# Mutating a minibinder against a Poribacteria DUF5678 protein

The starting design was a 92-residue minibinder directed at a DUF5678 domain-containing protein from a Poribacteria bacterium. The target sequence used may represent just one domain of that protein.

Target: MLITGDKKKDKKLWQDVKWSREHSQELHDNYERMWVAIYDQQVVASDKKPRMVEKIALEKTGVSRKELYIIYVEDSKALYRQAEF

Starting binder: SRREEFEKAKEIFKIVKEELKNNPKVESVKAKEAPFYQLELKIKKKKETITVNLFLLPGGEVGIALEIDGDFEALVRVPLEEAEEAIKELLQ

Structure prediction before any mutation:
Amino acid sequence: MLITGDKKKDKKLWQDVKWSREHSQELHDNYERMWVAIYDQQVVASDKKPRMVEKIALEKTGVSRKELYIIYVEDSKALYRQAEF
Amino acid sequence: SRREEFEKAKEIFKIVKEELKNNPKVESVKAKEAPFYQLELKIKKKKETITVNLFLLPGGEVGIALEIDGDFEALVRVPLEEAEEAIKELLQ
Repeated sequence: MLITGDKKKDKKLWQDVKWSREHSQELHDNYERMWVAIYDQQVVASDKKPRMVEKIALEKTGVSRKELYIIYVEDSKALYRQAEF
Repeated sequence: SRREEFEKAKEIFKIVKEELKNNPKVESVKAKEAPFYQLELKIKKKKETITVNLFLLPGGEVGIALEIDGDFEALVRVPLEEAEEAIKELLQ
């Protein structure tokens, strides 16, 4: 039910999700069409393969997988389609 | 195939958005900018504003974050196909 099972860790994860939304242009400019792992309000790993992003992020942070926000950064065409919502 | 999962999730989010726009308990529904396909629902009950945020997770799951008057309340993870029902349950 909870992503991490700990309310403090869940709040931290949500803060990372909000950080990604607030920095969407920067993420798009630097990581277009790549997977990124976001933790502690920063990109801790990026790669074209999501399994590599997970591996690198786990090694760097030492936290559990459920504490990482791992997402695909859309190309510029996706930005225009989302704006039409 | 990962691209296909993403496109399917976006399609489901559009369906959820349209159904929730018709829900009398939902004040507004906003899609957030890419790159991270997200839905924000605002529900006004009496003196409170409840914000329900949906965001994609890898592996066909959706994260649902609940805020009450801007304060974090809960975050849950559900399979994408269960997201609409989970939101309806939260609205009750």

All structures here were predicted, and each binding outcome was computed from the modelled interface rather than measured.

The binder initially met the target mostly through its strands, which gathered around the helical target residue W14. Binder N53, F55, A65, E67, F72 and L75 all lay against this tryptophan, and E67 also made a hydrogen bond to it and a salt bridge to target K18. Binder L75 and R77 touched target I3, while binder V76 met target M1. Elsewhere, binder L57, P58 and Y37 rested on target Y69, W35 and F85, respectively.

Every mutation below was made in the binder. Each mutant was built from and compared with the template, meaning the best design up to that point.

## L75F

L75F was predicted to be severely damaging. The leucine, on strand 5, had rested against target I3, L13 and W14. Phenylalanine kept I3 and L13, reached D10 and formed a backbone hydrogen bond with I3, but it left W14 and the binder shifted. The larger, stiffer side chain may have been hard to accommodate. The starting design remained the template.

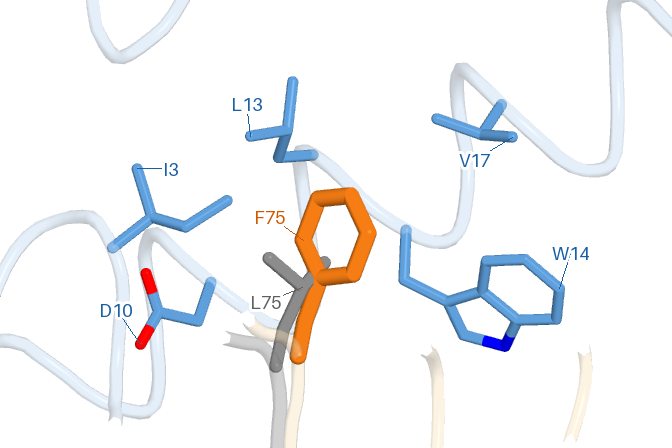
L75F beside target I3, D10, L13, W14 and V17, with the old side chain in gray, the new one in orange and target residues in blue. Each close-up shows one of several predicted models, with close polar atoms joined by dashes; some don't hold up in repeat predictions, and the text doesn't count them.

## F72L

The F72L mutant scored below the template and was dropped. Also on strand 5, the phenylalanine had touched target D10, K11 and W14. Leucine reached the same residues, although the pose moved. A broad aromatic face may cover the tryptophan and the aliphatic stem of the lysine more fully than a branched side chain can.

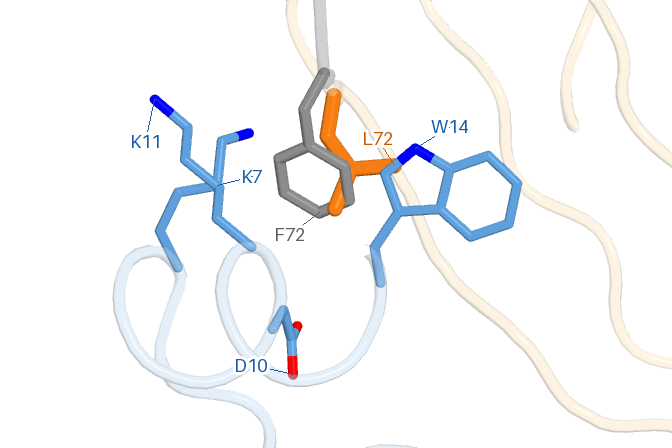
F72L with target K7, D10, K11 and W14.

## L75R

With L75R, the design was expected to be a much weaker binder, and the template stood. The mutant could not be placed reliably on the target, so no new contacts could be assigned. A long, charged side chain was probably a poor match for the nonpolar patch of target I3, L13 and W14 that leucine had occupied.

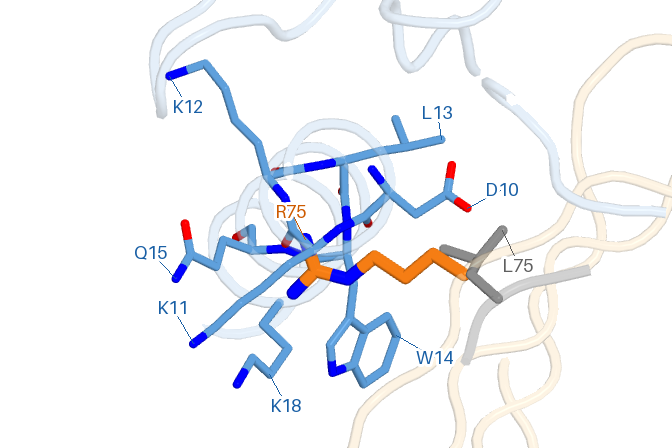
L75R, overlaid on the earlier design's pose, with target D10, K11, L13, W14 and K18.

## F55V

F55V was predicted to be highly advantageous and became the template. On strand 3, phenylalanine had contacted both target W14 and V17, whereas valine touched only V17. The binder settled into a different pose, in which K10 and F13 of its first helix met target F85, and its A31 formed a backbone hydrogen bond with that same residue. Contacts from binder L75 to target L13 and from binder V76 to target M1 disappeared.

Valine is well suited to a strand, and removing the bulky ring may have let the binder seat itself differently. The predicted gain seemed to arise largely away from the mutated position, around the target's C-terminal residue.

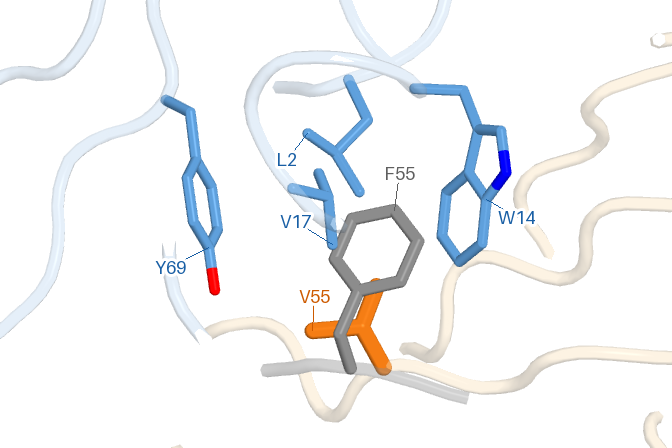
F55V with target L2, W14, V17 and Y69.

## K10P

K10P made a far poorer predicted binder and was discarded. The lysine, in helix 1, had lain against target F85, which proline hardly reached. As the pose changed, binder K14, K17 and A31 also lost their contacts with F85, while binder F36 picked up target W14, K18 and R21. Proline lacks both the reach of lysine and the backbone NH that a helix needs, and either could have unsettled this site.

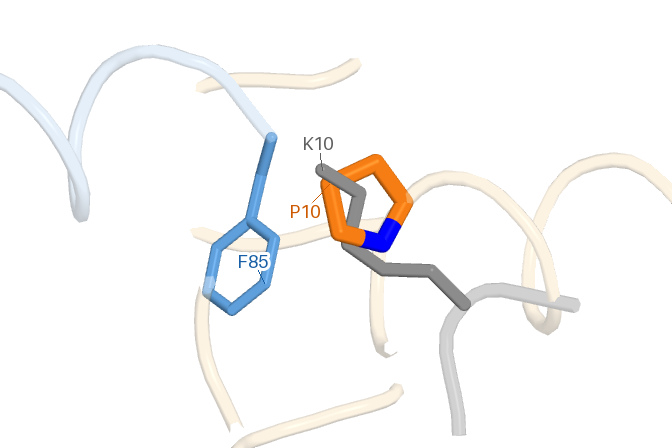
K10P with target F85.

## K10H

The K10H mutation was predicted to be harmful, leaving the template unchanged. Histidine made no consistent contact with the target, and in the shifted pose binder F13, K14 and K17 came away from target F85 as well. New interactions, including a salt bridge between binder R2 and target E74, did not compensate. A short ring apparently could not stand in for the long, flexible lysine.

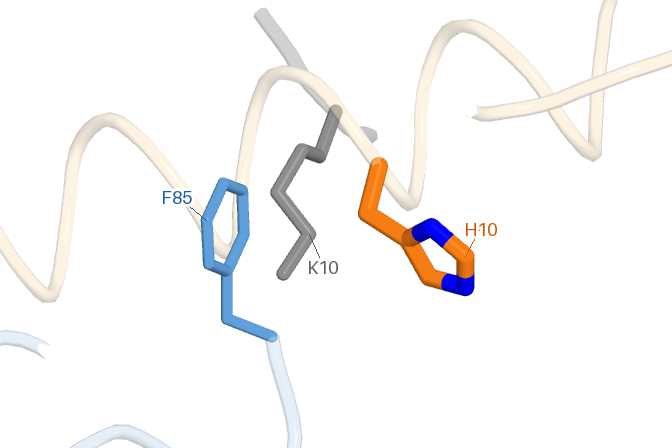
K10H with target F85.

## Q38E

Q38E scored far below the template and was not kept. This glutamine on strand 2 had hydrogen-bonded to target S20, Y69 and the backbone of V17, while lying against R21. Glutamate kept the Y69 bond and added a salt bridge to R21, but lost the bonds to V17 and S20. Binder V55 also lost touch with target V17.

The two side chains are nearly the same shape, but only the amide can normally donate a hydrogen bond to a backbone carbonyl. That ability was probably worth more here than a charge pair.

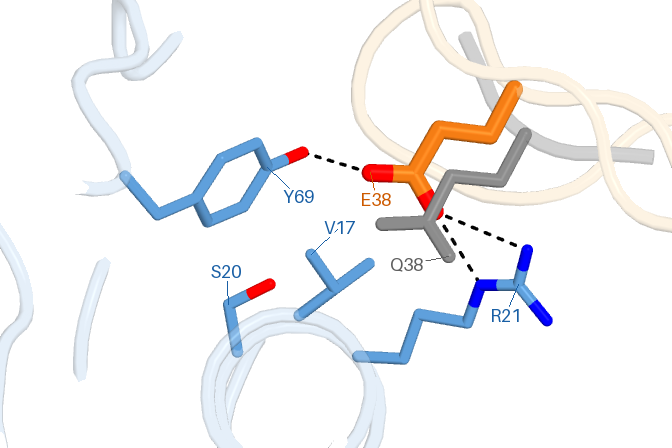
Q38E with target V17, S20, R21 and Y69.

## L75A

L75A was predicted to be tolerated, with no clear gain, so leucine stayed. In this template it had touched target L2, I3, D10 and W14, and alanine held on to none of them consistently. Meanwhile, binder Q38 gained contact with target V17, and binder E73 formed a backbone hydrogen bond to target K7. Either these offset the loss or the leucine had contributed little. Position 75 seemed to accept less bulk more readily than more.

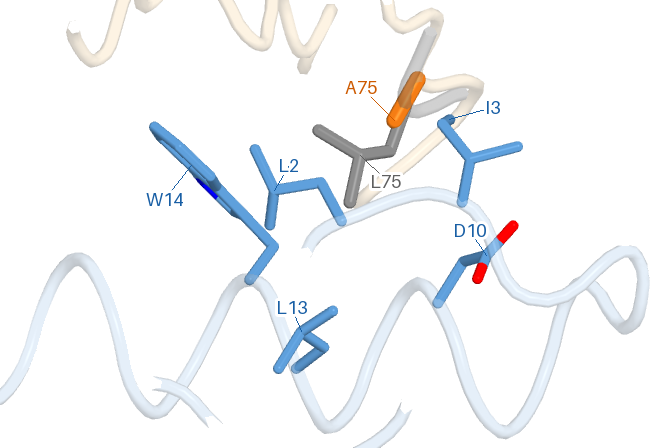
L75A with target L2, I3, D10, L13 and W14.

## F72D

The F72D mutant was expected to be a far weaker binder and was set aside. Phenylalanine had covered target K7, D10, K11 and W14, but with aspartate no dependable binding arrangement emerged. Although the nearby lysines might seem to invite an acid, aspartate removed the aromatic surface and would have put a negative charge near target D10. Together with F72L, this suggested that the site favored a large ring.

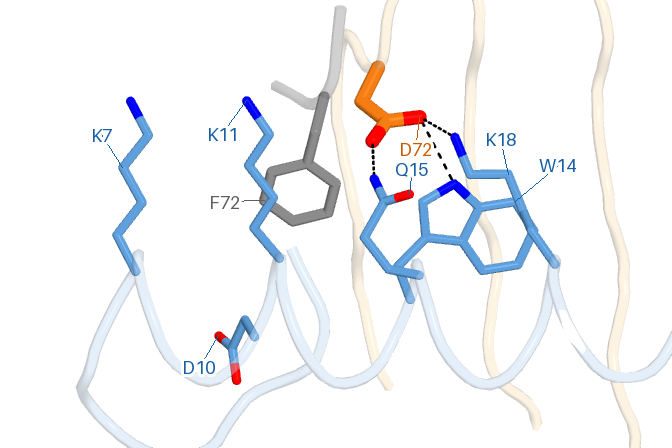
F72D with target K7, D10, K11, W14, Q15 and K18.

## P35F

P35F gave a poorer predicted binder, so proline was retained. At the end of strand 1, it had fitted against target R21, S24 and Q82. Phenylalanine kept the first two and exchanged Q82 for L79 and Y80, while binder E33 gained target F85. These contacts did not by themselves explain the decline. Proline's constrained backbone may have helped shape the loop that follows it.

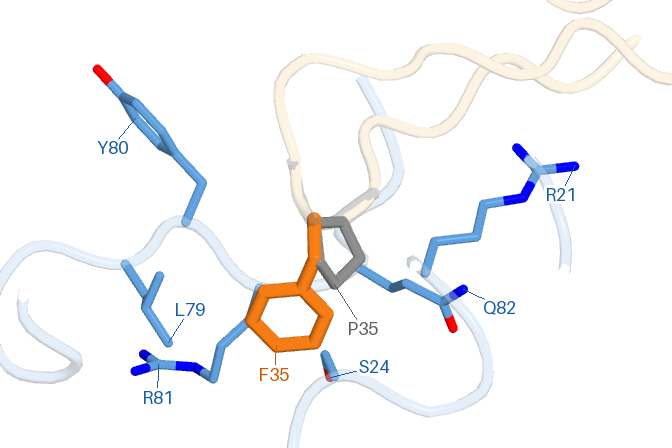
P35F with target R21, S24, L79, Y80 and Q82.

## L75M

L75M was predicted to be very harmful and went no further. Methionine kept leucine's contacts with target I3 and W14 but lost L2 and D10. The binder shifted, separating its K10, K14 and K17 from target F85 and bringing its R3 close to the similarly charged target R81. Like phenylalanine and arginine, methionine extends farther than leucine, so limited room was a plausible explanation for all three results.

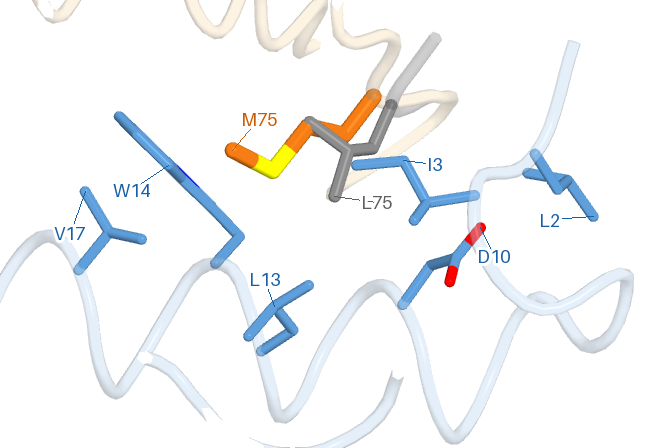
L75M with target L2, I3, D10, L13, W14 and V17.

## K10I

The K10I mutant scored far below the template, which was kept. Isoleucine still touched target F85, but contacts were lost between binder E33 and target A83, binder P35 and target Q82, and binder E40 and target R21. Others appeared, including a salt bridge from binder E73 to target K7, and the large drop had no obvious cause among these changes. Simply touching F85 was not enough. Lysine's length or its positive charge near the target's C-terminus may have mattered.

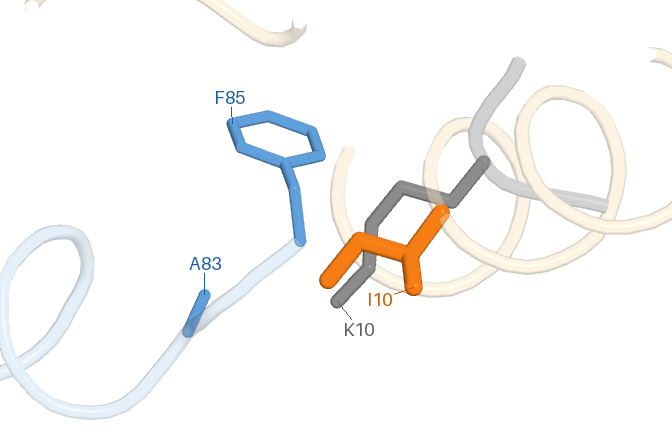
K10I with target A83 and F85.

## P35V

P35V was predicted to be strongly damaging and was rejected. Of proline's partners, target R21, S24 and Q82, valine kept only R21. Its neighbors lost contacts too: binder A34 left target R21, and binder F36 left target H28 and V73. Since valine is close to proline in size, the result supported the idea that proline's ring and backbone geometry positioned this stretch.

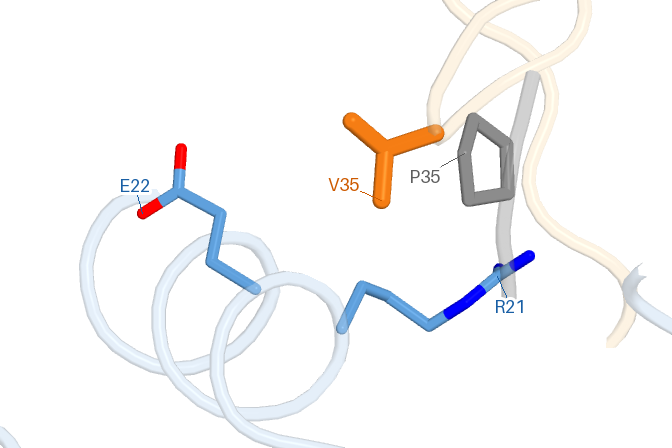
P35V with target R21 and E22, showing the old binder overlaid on the new pose.

## A34M

A34M was predicted to be helpful and was adopted as the template. Alanine, on strand 1, had touched only target R21, while methionine spanned both R21 and Q82. Binder Q38 added a hydrogen bond to target R21, binder E67 packed against target W14, and binder E33 traded side-on contact with target A83 for F85. The flexible nonpolar side chain probably filled space along the stems of the arginine and glutamine that alanine had left open.

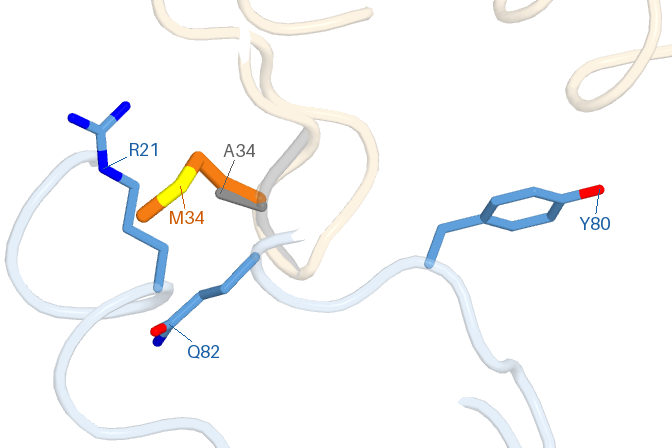
A34M with target R21, Y80 and Q82.

## F36N

With F36N, the design was expected to be a weaker binder, and the mutation was not carried forward. The loop phenylalanine had nestled among target S20, S24, L27, H28, I71 and V73, between a helix and a strand. Asparagine instead made hydrogen bonds to the backbone of target S20 and L79. Binder Y37 lost its hydrogen bond to target E74. The new polar bonds apparently could not replace a ring buried in a partly hydrophobic pocket.

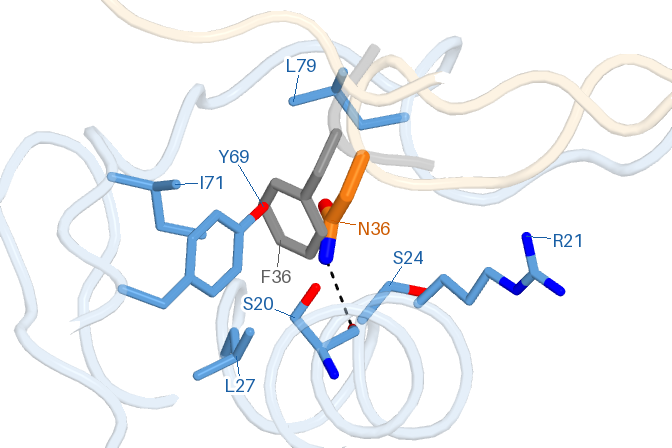
F36N with target S20, R21, S24, L27, Y69, I71 and L79.

## E40R

E40R was predicted to be harmless but offered no clear benefit, so the template was unchanged. The glutamate on strand 2 had formed a salt bridge with target R21, which the new arginine only grazed. The salt bridge therefore seemed dispensable, perhaps because the flexible arginine could turn away while other binder residues continued to hold R21.

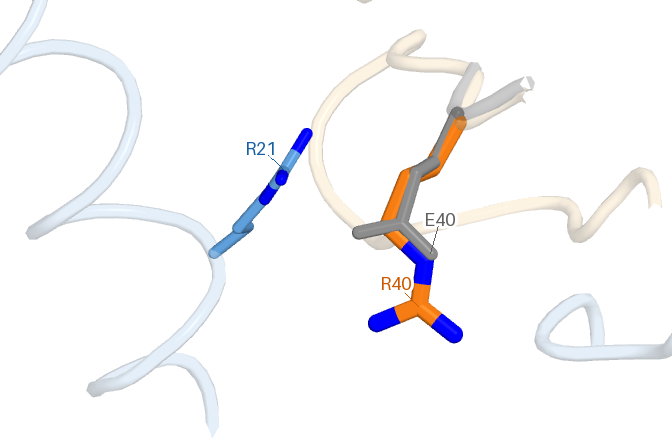
E40R with target R21.

## A65S

The A65S mutant scored about level with the template and did not replace it. On strand 4, both alanine and serine lay against target W14. The added hydroxyl made no new hydrogen bond to the target, and serine was presumably small enough to preserve the fit.

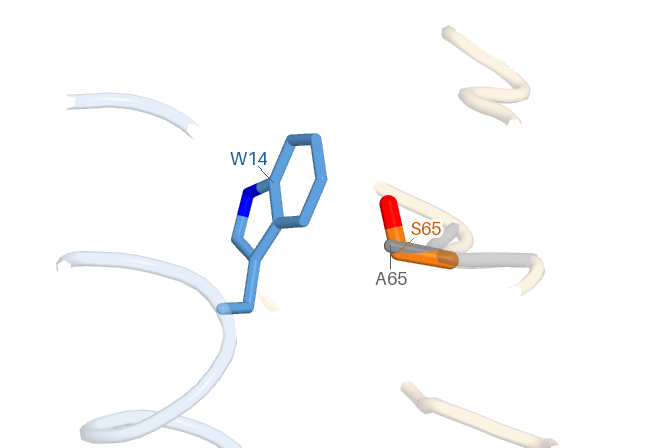
A65S with target W14.

## The resulting design

The best design carried F55V and A34M. It was a far better predicted binder than the starting design, and its interface was modelled with confidence.

Final binder: SRREEFEKAKEIFKIVKEELKNNPKVESVKAKEMPFYQLELKIKKKKETITVNLVLLPGGEVGIALEIDGDFEALVRVPLEEAEEAIKELLQ

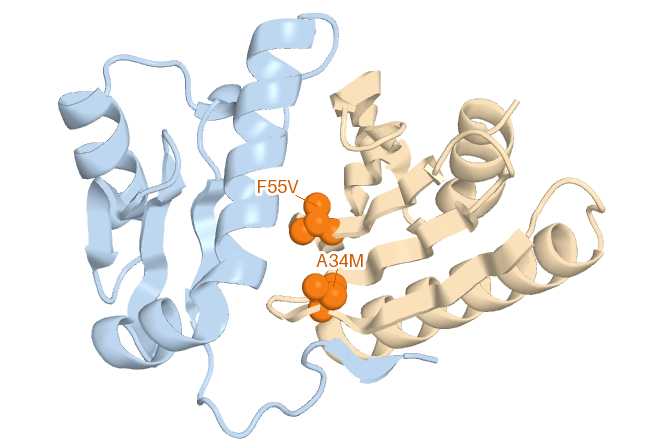
The whole final complex, with the target in pale blue, the binder in pale orange and the side chains that differ from the start as orange spheres.

## What the predictions favored against this target

The predictions favored a binder that gripped the target's C-terminal tail as well as its helical face. Binder K10, F13, K14, K17 and L39 surrounded target F85, while binder A31 and E33 paired with the backbone of target F85 and A83. Lysine at binder position 10 outperformed proline, histidine and isoleucine.

Around target R21 and the neighboring pocket, the preferred binder residues were a long nonpolar methionine at 34, proline at 35, an aromatic ring at 36 and a hydrogen-bond-donating amide at 38. Near target W14 and V17, the models favored an aromatic residue at binder position 72 and a compact valine at 55. Binder N53 and E67 also contacted W14, but were never varied.

There was some freedom at binder position 40, which accepted either charge, at 65, which accepted alanine or serine, and at 75, which accepted leucine or alanine. The changes to avoid, according to these predictions, were longer or bulkier side chains at 75, acids at 38 or 72, loss of the rings at 35, 36 or 72, and replacement of the lysine beside target F85.